# Designing a minibinder for a type III secretion system chaperone

The target was a type III secretion system chaperone from Prosthecomicrobium hirschii.

Target sequence: MRDLHEFIHELRGRIGLDTLAFDADGRFELVFGDTIEVTVHRVADRAVELACTIDDPVRAGDAARLARILSLNHLGQATGAGRLALDPVDGALVLCERIDLDSLDGNGLEARMLDFVQRAAAWSSGELDDLLDPEPADDPAIGRESFTTIRV

Starting binder sequence: MRYRVSPEAVREMMRRAIIRIIEEAARQGLINPRLLSKEEREEAADYFEEDGISLEAAADYYAELARQ

Co-folded model of the target and the binder:
Amino acid sequence: MRDLHEFIHELRGRIGLDTLAFDADGRFELVFGDTIEVTVHRVADRAVELACTIDDPVRAGDAARLARILSLNHLGQATGAGRLALDPVDGALVLCERIDLDSLDGNGLEARMLDFVQRAAAWSSGELDDLLDPEPADDPAIGRESFTTIRV
Amino acid sequence: MRYRVSPEAVREMMRRAIIRIIEEAARQGLINPRLLSKEEREEAADYFEEDGISLEAAADYYAELARQ
């Protein structure tokens, strides 16, 4: 797509919202199924970012949960084309995805948005919660012998 | 501004996306040419939409069929 005007035009037609527009801050929100709120941010002349809060704030000092979140971002294992992030204001867990308009047409935009919404819904429903809290029991290093030989 | 996306609009978006996945698989020769019929593509899209199948799962399904 050539610009944000074409992006809005395509989106209006595909979701049936002919009044859809960015506000003065370069944002709008789409609500799917009363529960999935996707904020669309203008982040550049030809790029937008999708964001959806998918879980409550991560506690300060929960290093295990933070490390797990970082691990899930490795190679996009559970995030598709997006990423997990923390809201800088309150620490809420957010699914984010940047969309560069140069690489997409309206069909591609539609597919990217549907995939994002489905993934945000999977996180929000708790379907993927095991990925955040899969502490099996042991420090991973114990299996490599490096820690256990330190004991007296 | 907050805009509600109707369930009908979501279903139509899903249907179009699934049909495109099917058409691309058929164009690449990955699936049976009978799935190129408009009626058969529409019926398959309705099936995946009704069952709530993700776009990724639909694409995997047709890729697997092509390997048979």
């Amino acid at each position: 797509m050539r610009d944000l005007h074409e992006f809005i035009h395509e989106l209006r037609g595909r979701i049936g919202l002919d009044t859809l527009a960015f506000d003065a801050d370069g944002r709008f929100e789409l609500v799917f199924g009363d529960t999935i709120e996707v904020t669309v941010h203008r982040v550049a002349d030809r790029a937008v970012e999708l964001a959806c809060t998918i879980d409550d704030p991560v506690r300060a000092g929960d290093a295990a949960r933070l490390a797990r979140i970082l691990s899930l971002n490795h190679l996009g294992q559970a995030t598709g084309a997006g990423r997990l992030a923390l809201d800088p204001v309150d620490g809420a867990l957010v699914l984010c995805e940047r969309i560069d308009l140069d690489s997409l047409d309206g069909n591609g935009l539609e597919a990217r948005m549907l995939d994002f919404v489905q993934r945000a819904a999977a996180w929000s429903s708790g379907e993927l919660d095991d990925l955040l809290d899969p502490e099996p029991a042991d420090d991973p290093a114990i299996g490599r012998e490096s820690f256990t030989t330190i004991r007296v | 501004m907050r805009y509600r996306v109707s369930p009908e609009a979501v279903r139509e978006m899903m249907r179009r996306a699934i049909i495109r996945i099917i058409e691309e698989a058929a164009r690449q020769g990955l699936i049976n040419p009978r799935l190129l019929s408009k009626e058969e593509r529409e019926e398959a899209a309705d099936y995946f939409e009704e069952d709530g199948i993700s776009l990724e799962a639909a694409a995997d399904y047709y890729a697997e069929l092509a390997r048979q």

Every structure and binding outcome here came from prediction, and none was measured.

## Candidate 1

The starting binder, the first template, received M to K at position 14 and R to E at position 34. M14, in the first helix, had rested against target L114 and Q118; loop residue R34 had no lasting target contact.

Applied to the template, the mutations were predicted to be roughly binding-neutral and were not kept. K14 only grazed target L114, E34 remained free, and binder L55 lost its backbone hydrogen bond to target Q118. These contacts apparently mattered little.

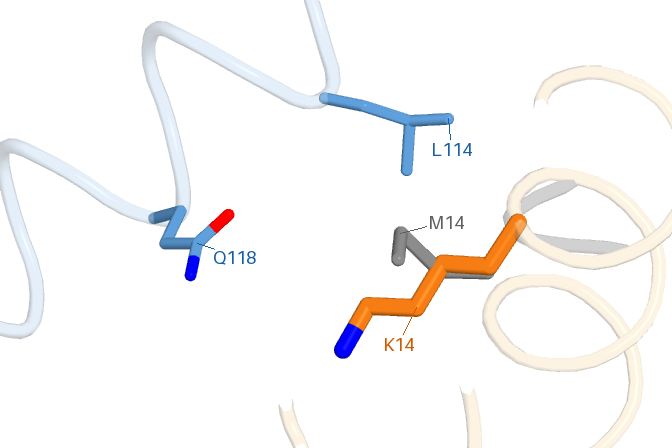
M to K at position 14 near target L114 and Q118, with the old side chain gray, the new one orange and target residues blue. The close-ups each come from a single predicted structure, whose polar contacts are dashed; only those that persist from model to model count as bonds in the text.

## Candidate 2

The mutations were Y to L at position 3 and R to K at position 16. Y3, in the first strand, had packed against target L17, T19, L20 and F28, hydrogen-bonded to the T19 and A21 backbone, and paired backbones with E29 and V31. R16, in the first helix, had formed a salt bridge with target E110 and a hydrogen bond to the backbone of R14, despite their like charges.

This pair greatly weakened predicted affinity and was dropped. No reliable bound structure emerged. Leucine lacks tyrosine's ring and hydroxyl, and lysine has fewer hydrogen-bond donors than arginine, so either could have been responsible.

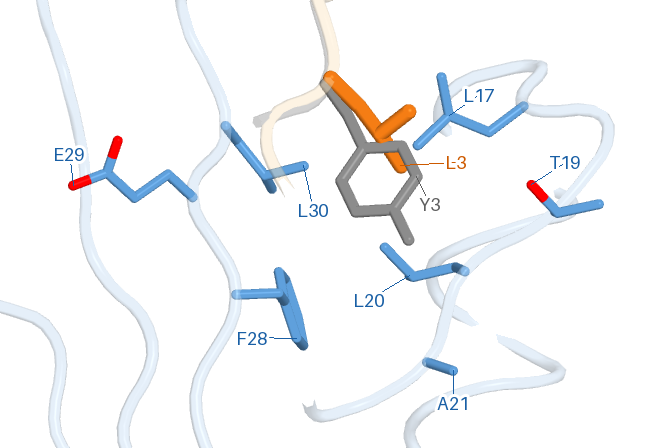
Y to L at position 3, with target residues including L17, T19, L20 and F28.

## Candidate 3

This candidate combined R to Y at position 20, D to Q at position 51, S to T at position 54 and E to Q at position 56. R20, in the first helix, had bonded to target N107 and E110 near the positive R14. D51, in the second helix, had no stable contact, and loop residue S54 brushed target Q118. E56, in the third helix, had formed a salt bridge with target R119 beside the negative D115.

As a result, predicted affinity increased, and this became the template. Y20 lay against target N107, G108 and A111, Q56 hydrogen-bonded to R119, and positions 51 and 54 behaved as before. Binder A17 and L55 gained contact with target A111 and D115, respectively. Better packing and less charge repulsion may have helped, though no mutation was isolated.

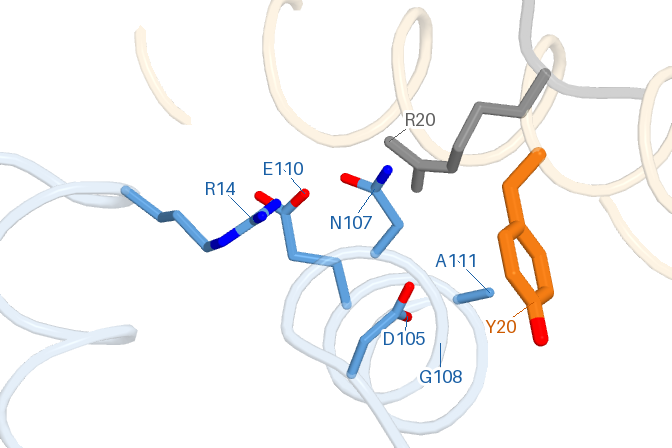
R to Y at position 20, with target residues including N107, G108, E110 and A111.

## Candidate 4

Next came R to K at position 2 and N to D at position 32. R2, in the first strand, had touched target V31 and formed salt bridges with E29 and E37; loop residue N32 had no regular partner.

The computed effect was favorable for binding, and both mutations entered the template. K2 kept the E37 salt bridge and packed against target E29 and V31, while D32 stayed clear. The contacts did not explain the gain.

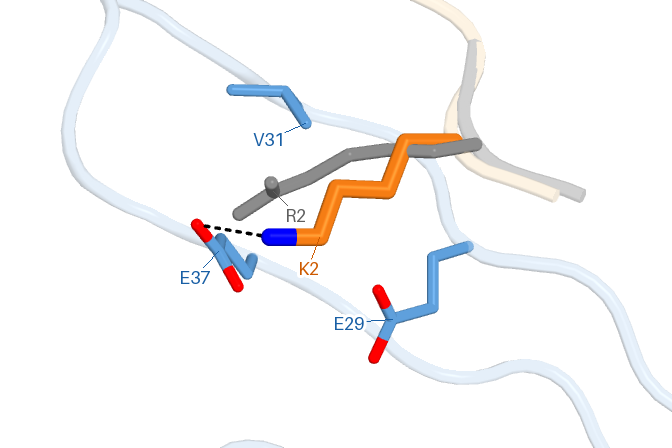
R to K at position 2, with target E29, V31 and E37.

## Candidate 5

R to K at position 16 was paired with L to K at position 55. R16 had bonded to target R14 and E110. L55, in the third helix, had nestled against target A111, L114 and D115, its backbone hydrogen-bonded to Q118.

Applied to the template, these were predicted to disfavor binding strongly and were discarded. The binder could not be placed with confidence. Burying a charge in L55's largely nonpolar site may have been costly, though lysine at position 16 was also suspect.

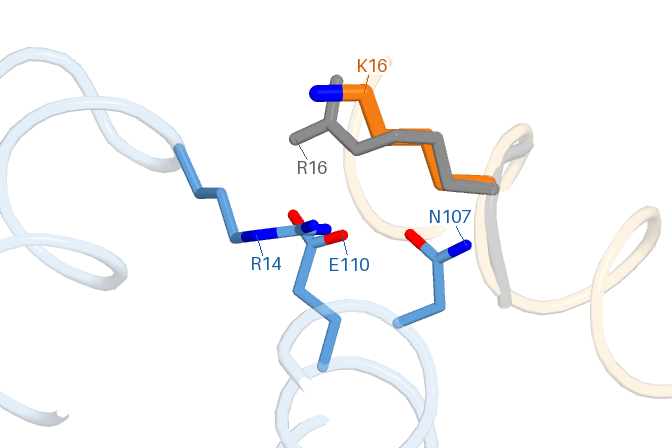
R to K at position 16, with target R14, N107 and E110.

## Candidate 6

The mutations were K to Y at position 2, V to W at position 5, M to K at position 13 and R to Q at position 16. K2 and R16 had supplied salt bridges to target E37 and E110. Loop residue V5 had fitted against target I15, L30 and F32 and paired backbones with V31. M13, in the first helix, had covered target I15, E110 and L114.

The set sharply weakened predicted affinity and was not kept. No dependable binding mode appeared. Crowding by tryptophan, a buried lysine and lost salt bridges were all plausible causes.

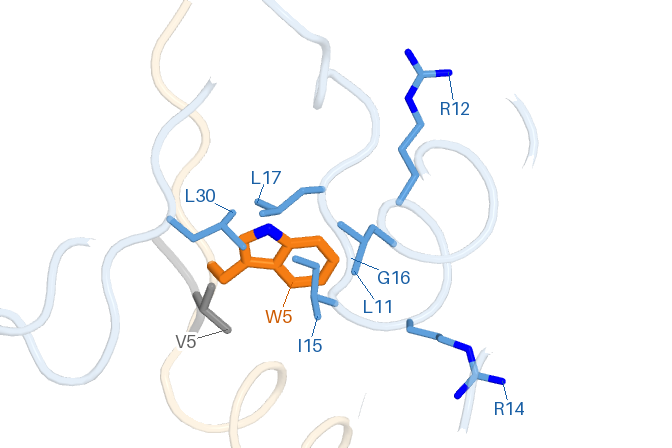
V to W at position 5, laid onto the template's pose near target residues including I15, L17 and L30.

## Candidate 7

The first strand received Y to P at position 3 and R to D at position 4. Y3 had packed around target L17 and F28 and paired with the target's strand; R4 had formed a salt bridge with target D34.

As a result, computed affinity fell steeply, and the template stood. The bound arrangement was uncertain. Proline lacks the backbone NH used in strand pairing, and aspartate would be expected to repel target D34.

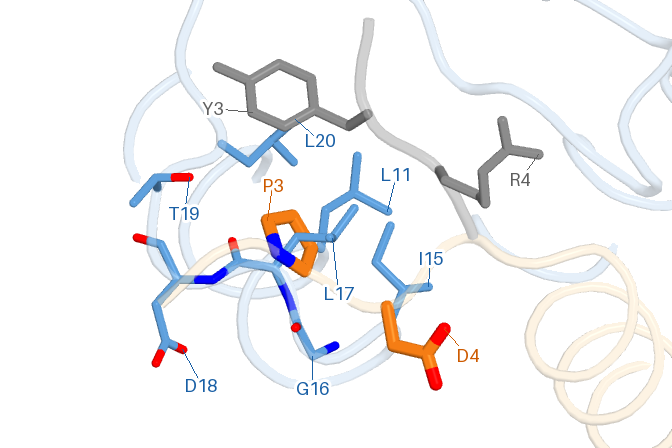
Y to P at position 3 and R to D at position 4, laid onto the template's pose near target L17, T19 and L20.

## Candidate 8

Here the mutations were R to L at position 4 and R to I at position 16. These arginines had formed salt bridges with target D34 and E110, respectively.

The predicted effect was unfavorable for binding, so neither was retained. L4 leaned on target V31, I16 on N107 and E110, and binder A17 reached target E110. The added packing apparently could not replace the lost polar bonds.

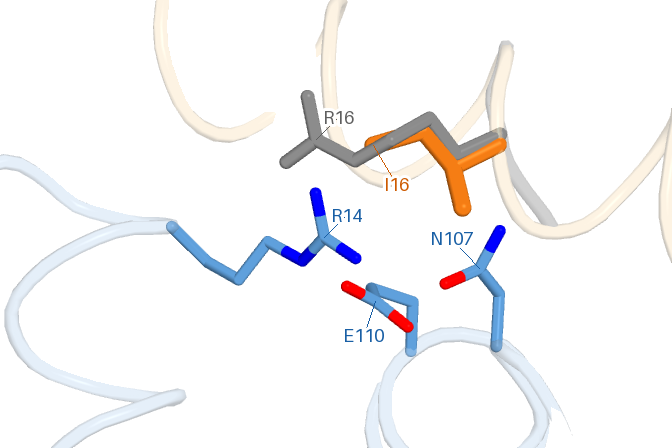
R to I at position 16, with target R14, N107 and E110.

## Candidate 9

This candidate carried K to L at position 2 and R to D at position 16. K2 had paired its charge with target E37, and R16 with target E110.

Applied to the template, the pair disfavored modelled binding and was set aside. L2 touched target E29 and V31 but lost the salt bridge. D16 gained one with target R14 and packed against N107 and the like-charged E110. Repulsion from E110 may have offset the new attraction.

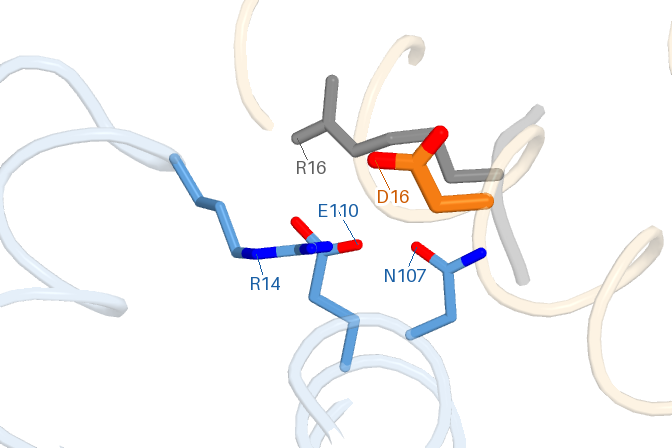
R to D at position 16, with target R14, N107 and E110.

## Candidate 10

The binder's tip received M to S at position 1 and K to L at position 2. M1 had paired backbones with target E29; K2 had contacted target E29, V31 and E37.

These left predicted affinity about as it was, and the template stayed. S1 preserved the backbone bond, which needs no particular side chain, while L2 touched only target V31. The E37 salt bridge thus seemed dispensable, pointing to position 16 as candidate 9's likelier problem.

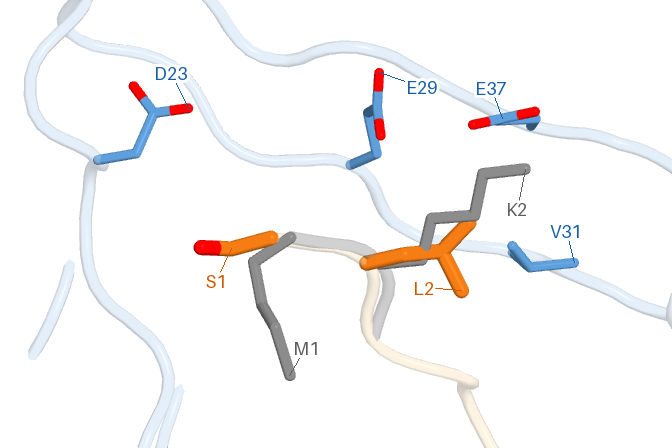
M to S at position 1 and K to L at position 2, with target D23, E29, V31 and E37.

## Candidate 11

The first helix received A to G at position 17 and Y to R at position 20. A17 had touched target A111, and Y20 had covered target N107, G108 and A111.

As a result, predicted affinity dropped greatly, and the pair was rejected. G17 had no lasting contact, R20 touched only target N107, and binder L55 lost target D115. Thinner packing along this target helix was a likely cause.

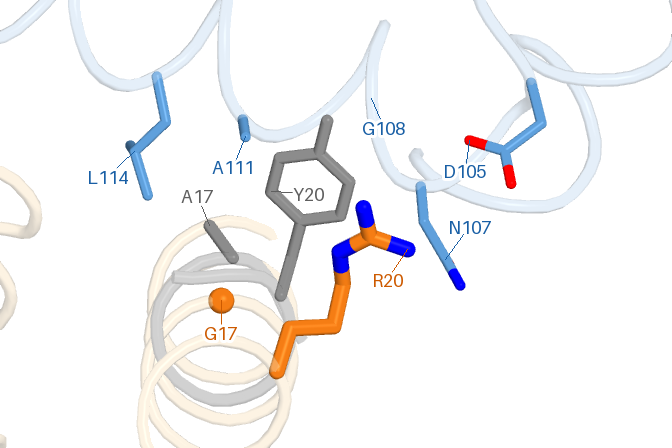
A to G at position 17 and Y to R at position 20, with target residues including N107, G108 and A111.

## Candidate 12

The same helix received A to P at position 9, M to K at position 13, M to Q at position 14 and Y to N at position 20. A9 had touched target I15; M13, target I15, E110 and L114; M14, target L114; and Y20, target N107, G108 and A111.

The computed effect was highly unfavorable for binding, and nothing was kept. No trustworthy complex was obtained. Proline may have distorted the helix, while the polar replacements probably suited the hydrophobic surface poorly.

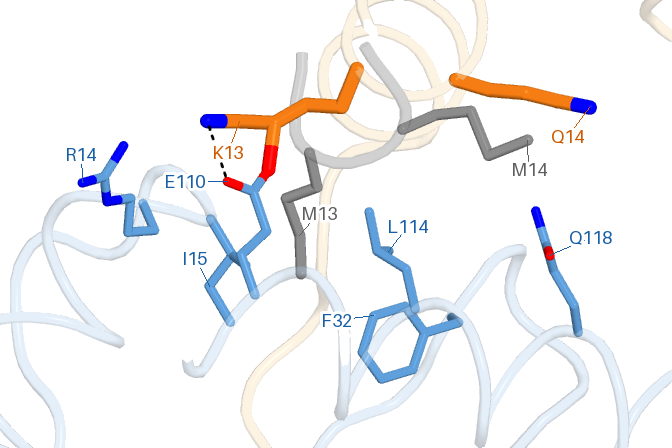
M to K at position 13 and M to Q at position 14, with target residues including I15, F32 and L114.

## Candidate 13

A to G at position 17 came with A to I at position 44. A17 had rested on target A111; A44, in the second helix, had no consistent target contact.

Applied to the template, these were predicted to favor binding, and both were adopted. G17 merely skimmed target A111 and I44 stayed off the interface, so contacts did not account for the improvement. Glycine's tolerance here suggested that losing Y20 had hurt candidate 11.

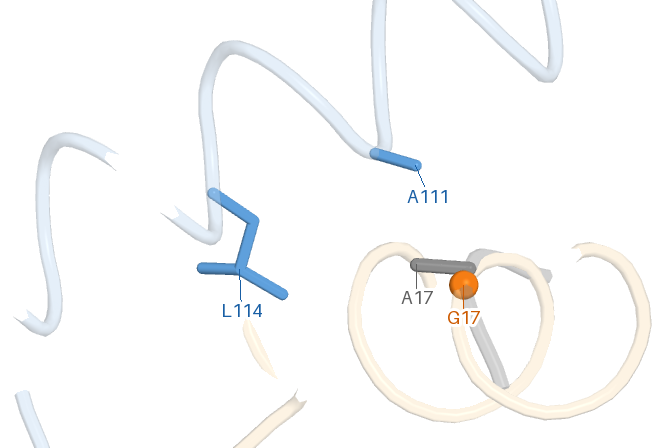
A to G at position 17, with target A111 and L114.

## Candidate 14

The sole mutation was R to K at position 15, a first-helix site without sustained target contact.

It improved predicted affinity and joined the template. K15 also stayed off the target, but binder T54 gained packing against target I150. The benefit was presumably indirect, by a route the contacts did not reveal.

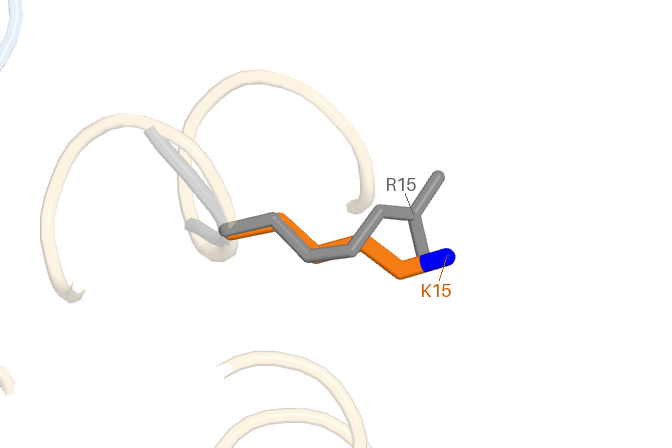
R to K at position 15, with no target residue close enough to draw.

## Candidate 15

The mutations were A to I at position 9 and A to E at position 57. A9 had touched target I15, and A57, in the third helix, had touched target T148.

As a result, predicted affinity decreased, and the template was retained. I9 still met target I15, but E57 had no stable contact, and binder T54 lost target F147, T148 and I150. The larger, charged glutamate may have displaced the target's C-terminal tail, though isoleucine could have contributed.

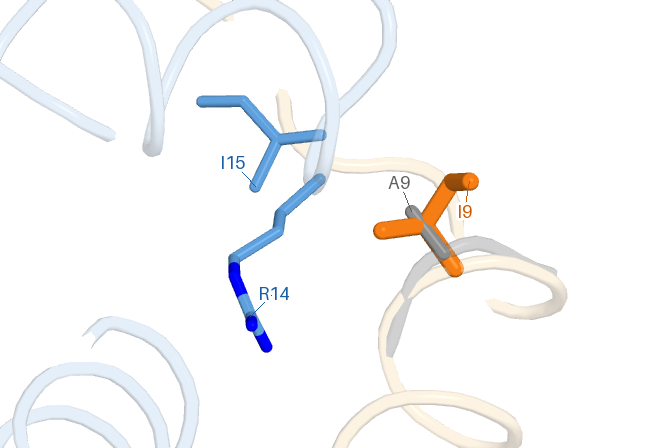
A to I at position 9, with target R14 and I15.

## Candidate 16

This candidate carried only L to F at position 55. L55 had contacted target A111, L114, D115 and Q118.

The predicted effect was strongly unfavorable for binding, and leucine stayed. F55 kept target A111 and L114 but lost D115 and the Q118 hydrogen bond. Binder T54 also lost target F147, and binder Q56 its bond to target R119. The rigid ring probably fitted poorly and shifted its neighbors.

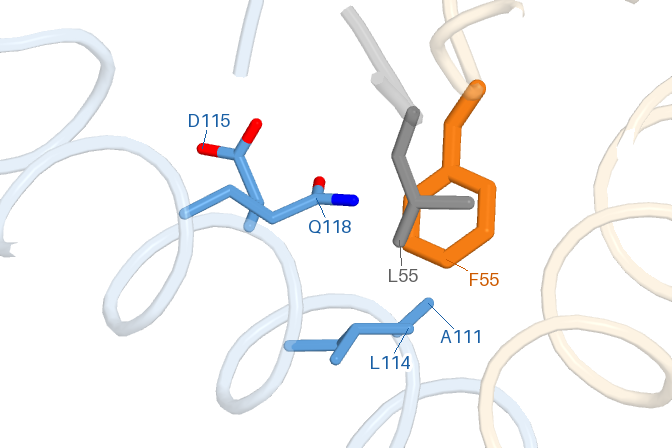
L to F at position 55, with target A111, L114, D115 and Q118.

## What the predictions favored

Candidate 14 was the best overall, with a confidently modelled interface and far better predicted binding than the start. It accumulated the mutations of candidates 3, 4, 13 and 14.

Final binder sequence: MKYRVSPEAVREMMKRGIIYIIEEAARQGLIDPRLLSKEEREEIADYFEEQGITLQAAADYYAELARQ

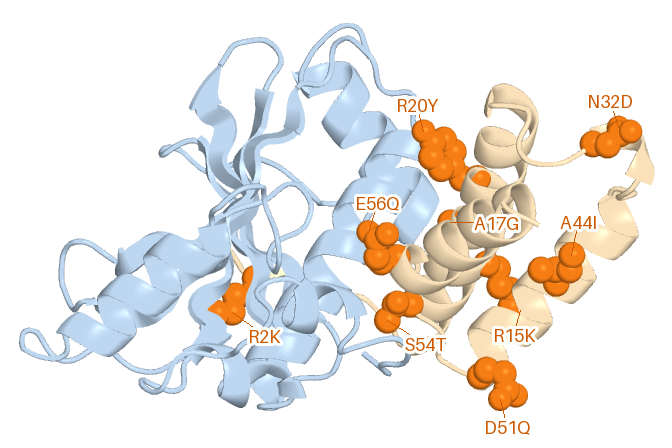
The final complex, with the target pale blue, the binder pale orange and side chains differing from the start as orange spheres.

The predictions favored a binder strand paired with target E29 and V31, with tyrosine at position 3 and arginine at position 4 facing target D34. Positions 1 and 2 were more forgiving.

Nonpolar binder residues V5, A9, V10 and M13 covered the patch formed by target I15, L30, F32 and L114. Along the target helix, the models favored arginine at position 16 for E110, tyrosine at position 20 over N107 to A111, and leucine at position 55. Every candidate replacing R16 fared worse, although each carried other mutations.

Binder Q56 hydrogen-bonded to target R119 without placing a negative charge beside D115. The target's tail, F147 to R151, was held by binder E49, E50, G52, T54 and a small A57.

The clearest thing to avoid was phenylalanine at position 55. Combined mutations also argued, less decisively, against proline at positions 3 and 9, tryptophan at 5, lysine at 13 or 55, and glutamate at 57.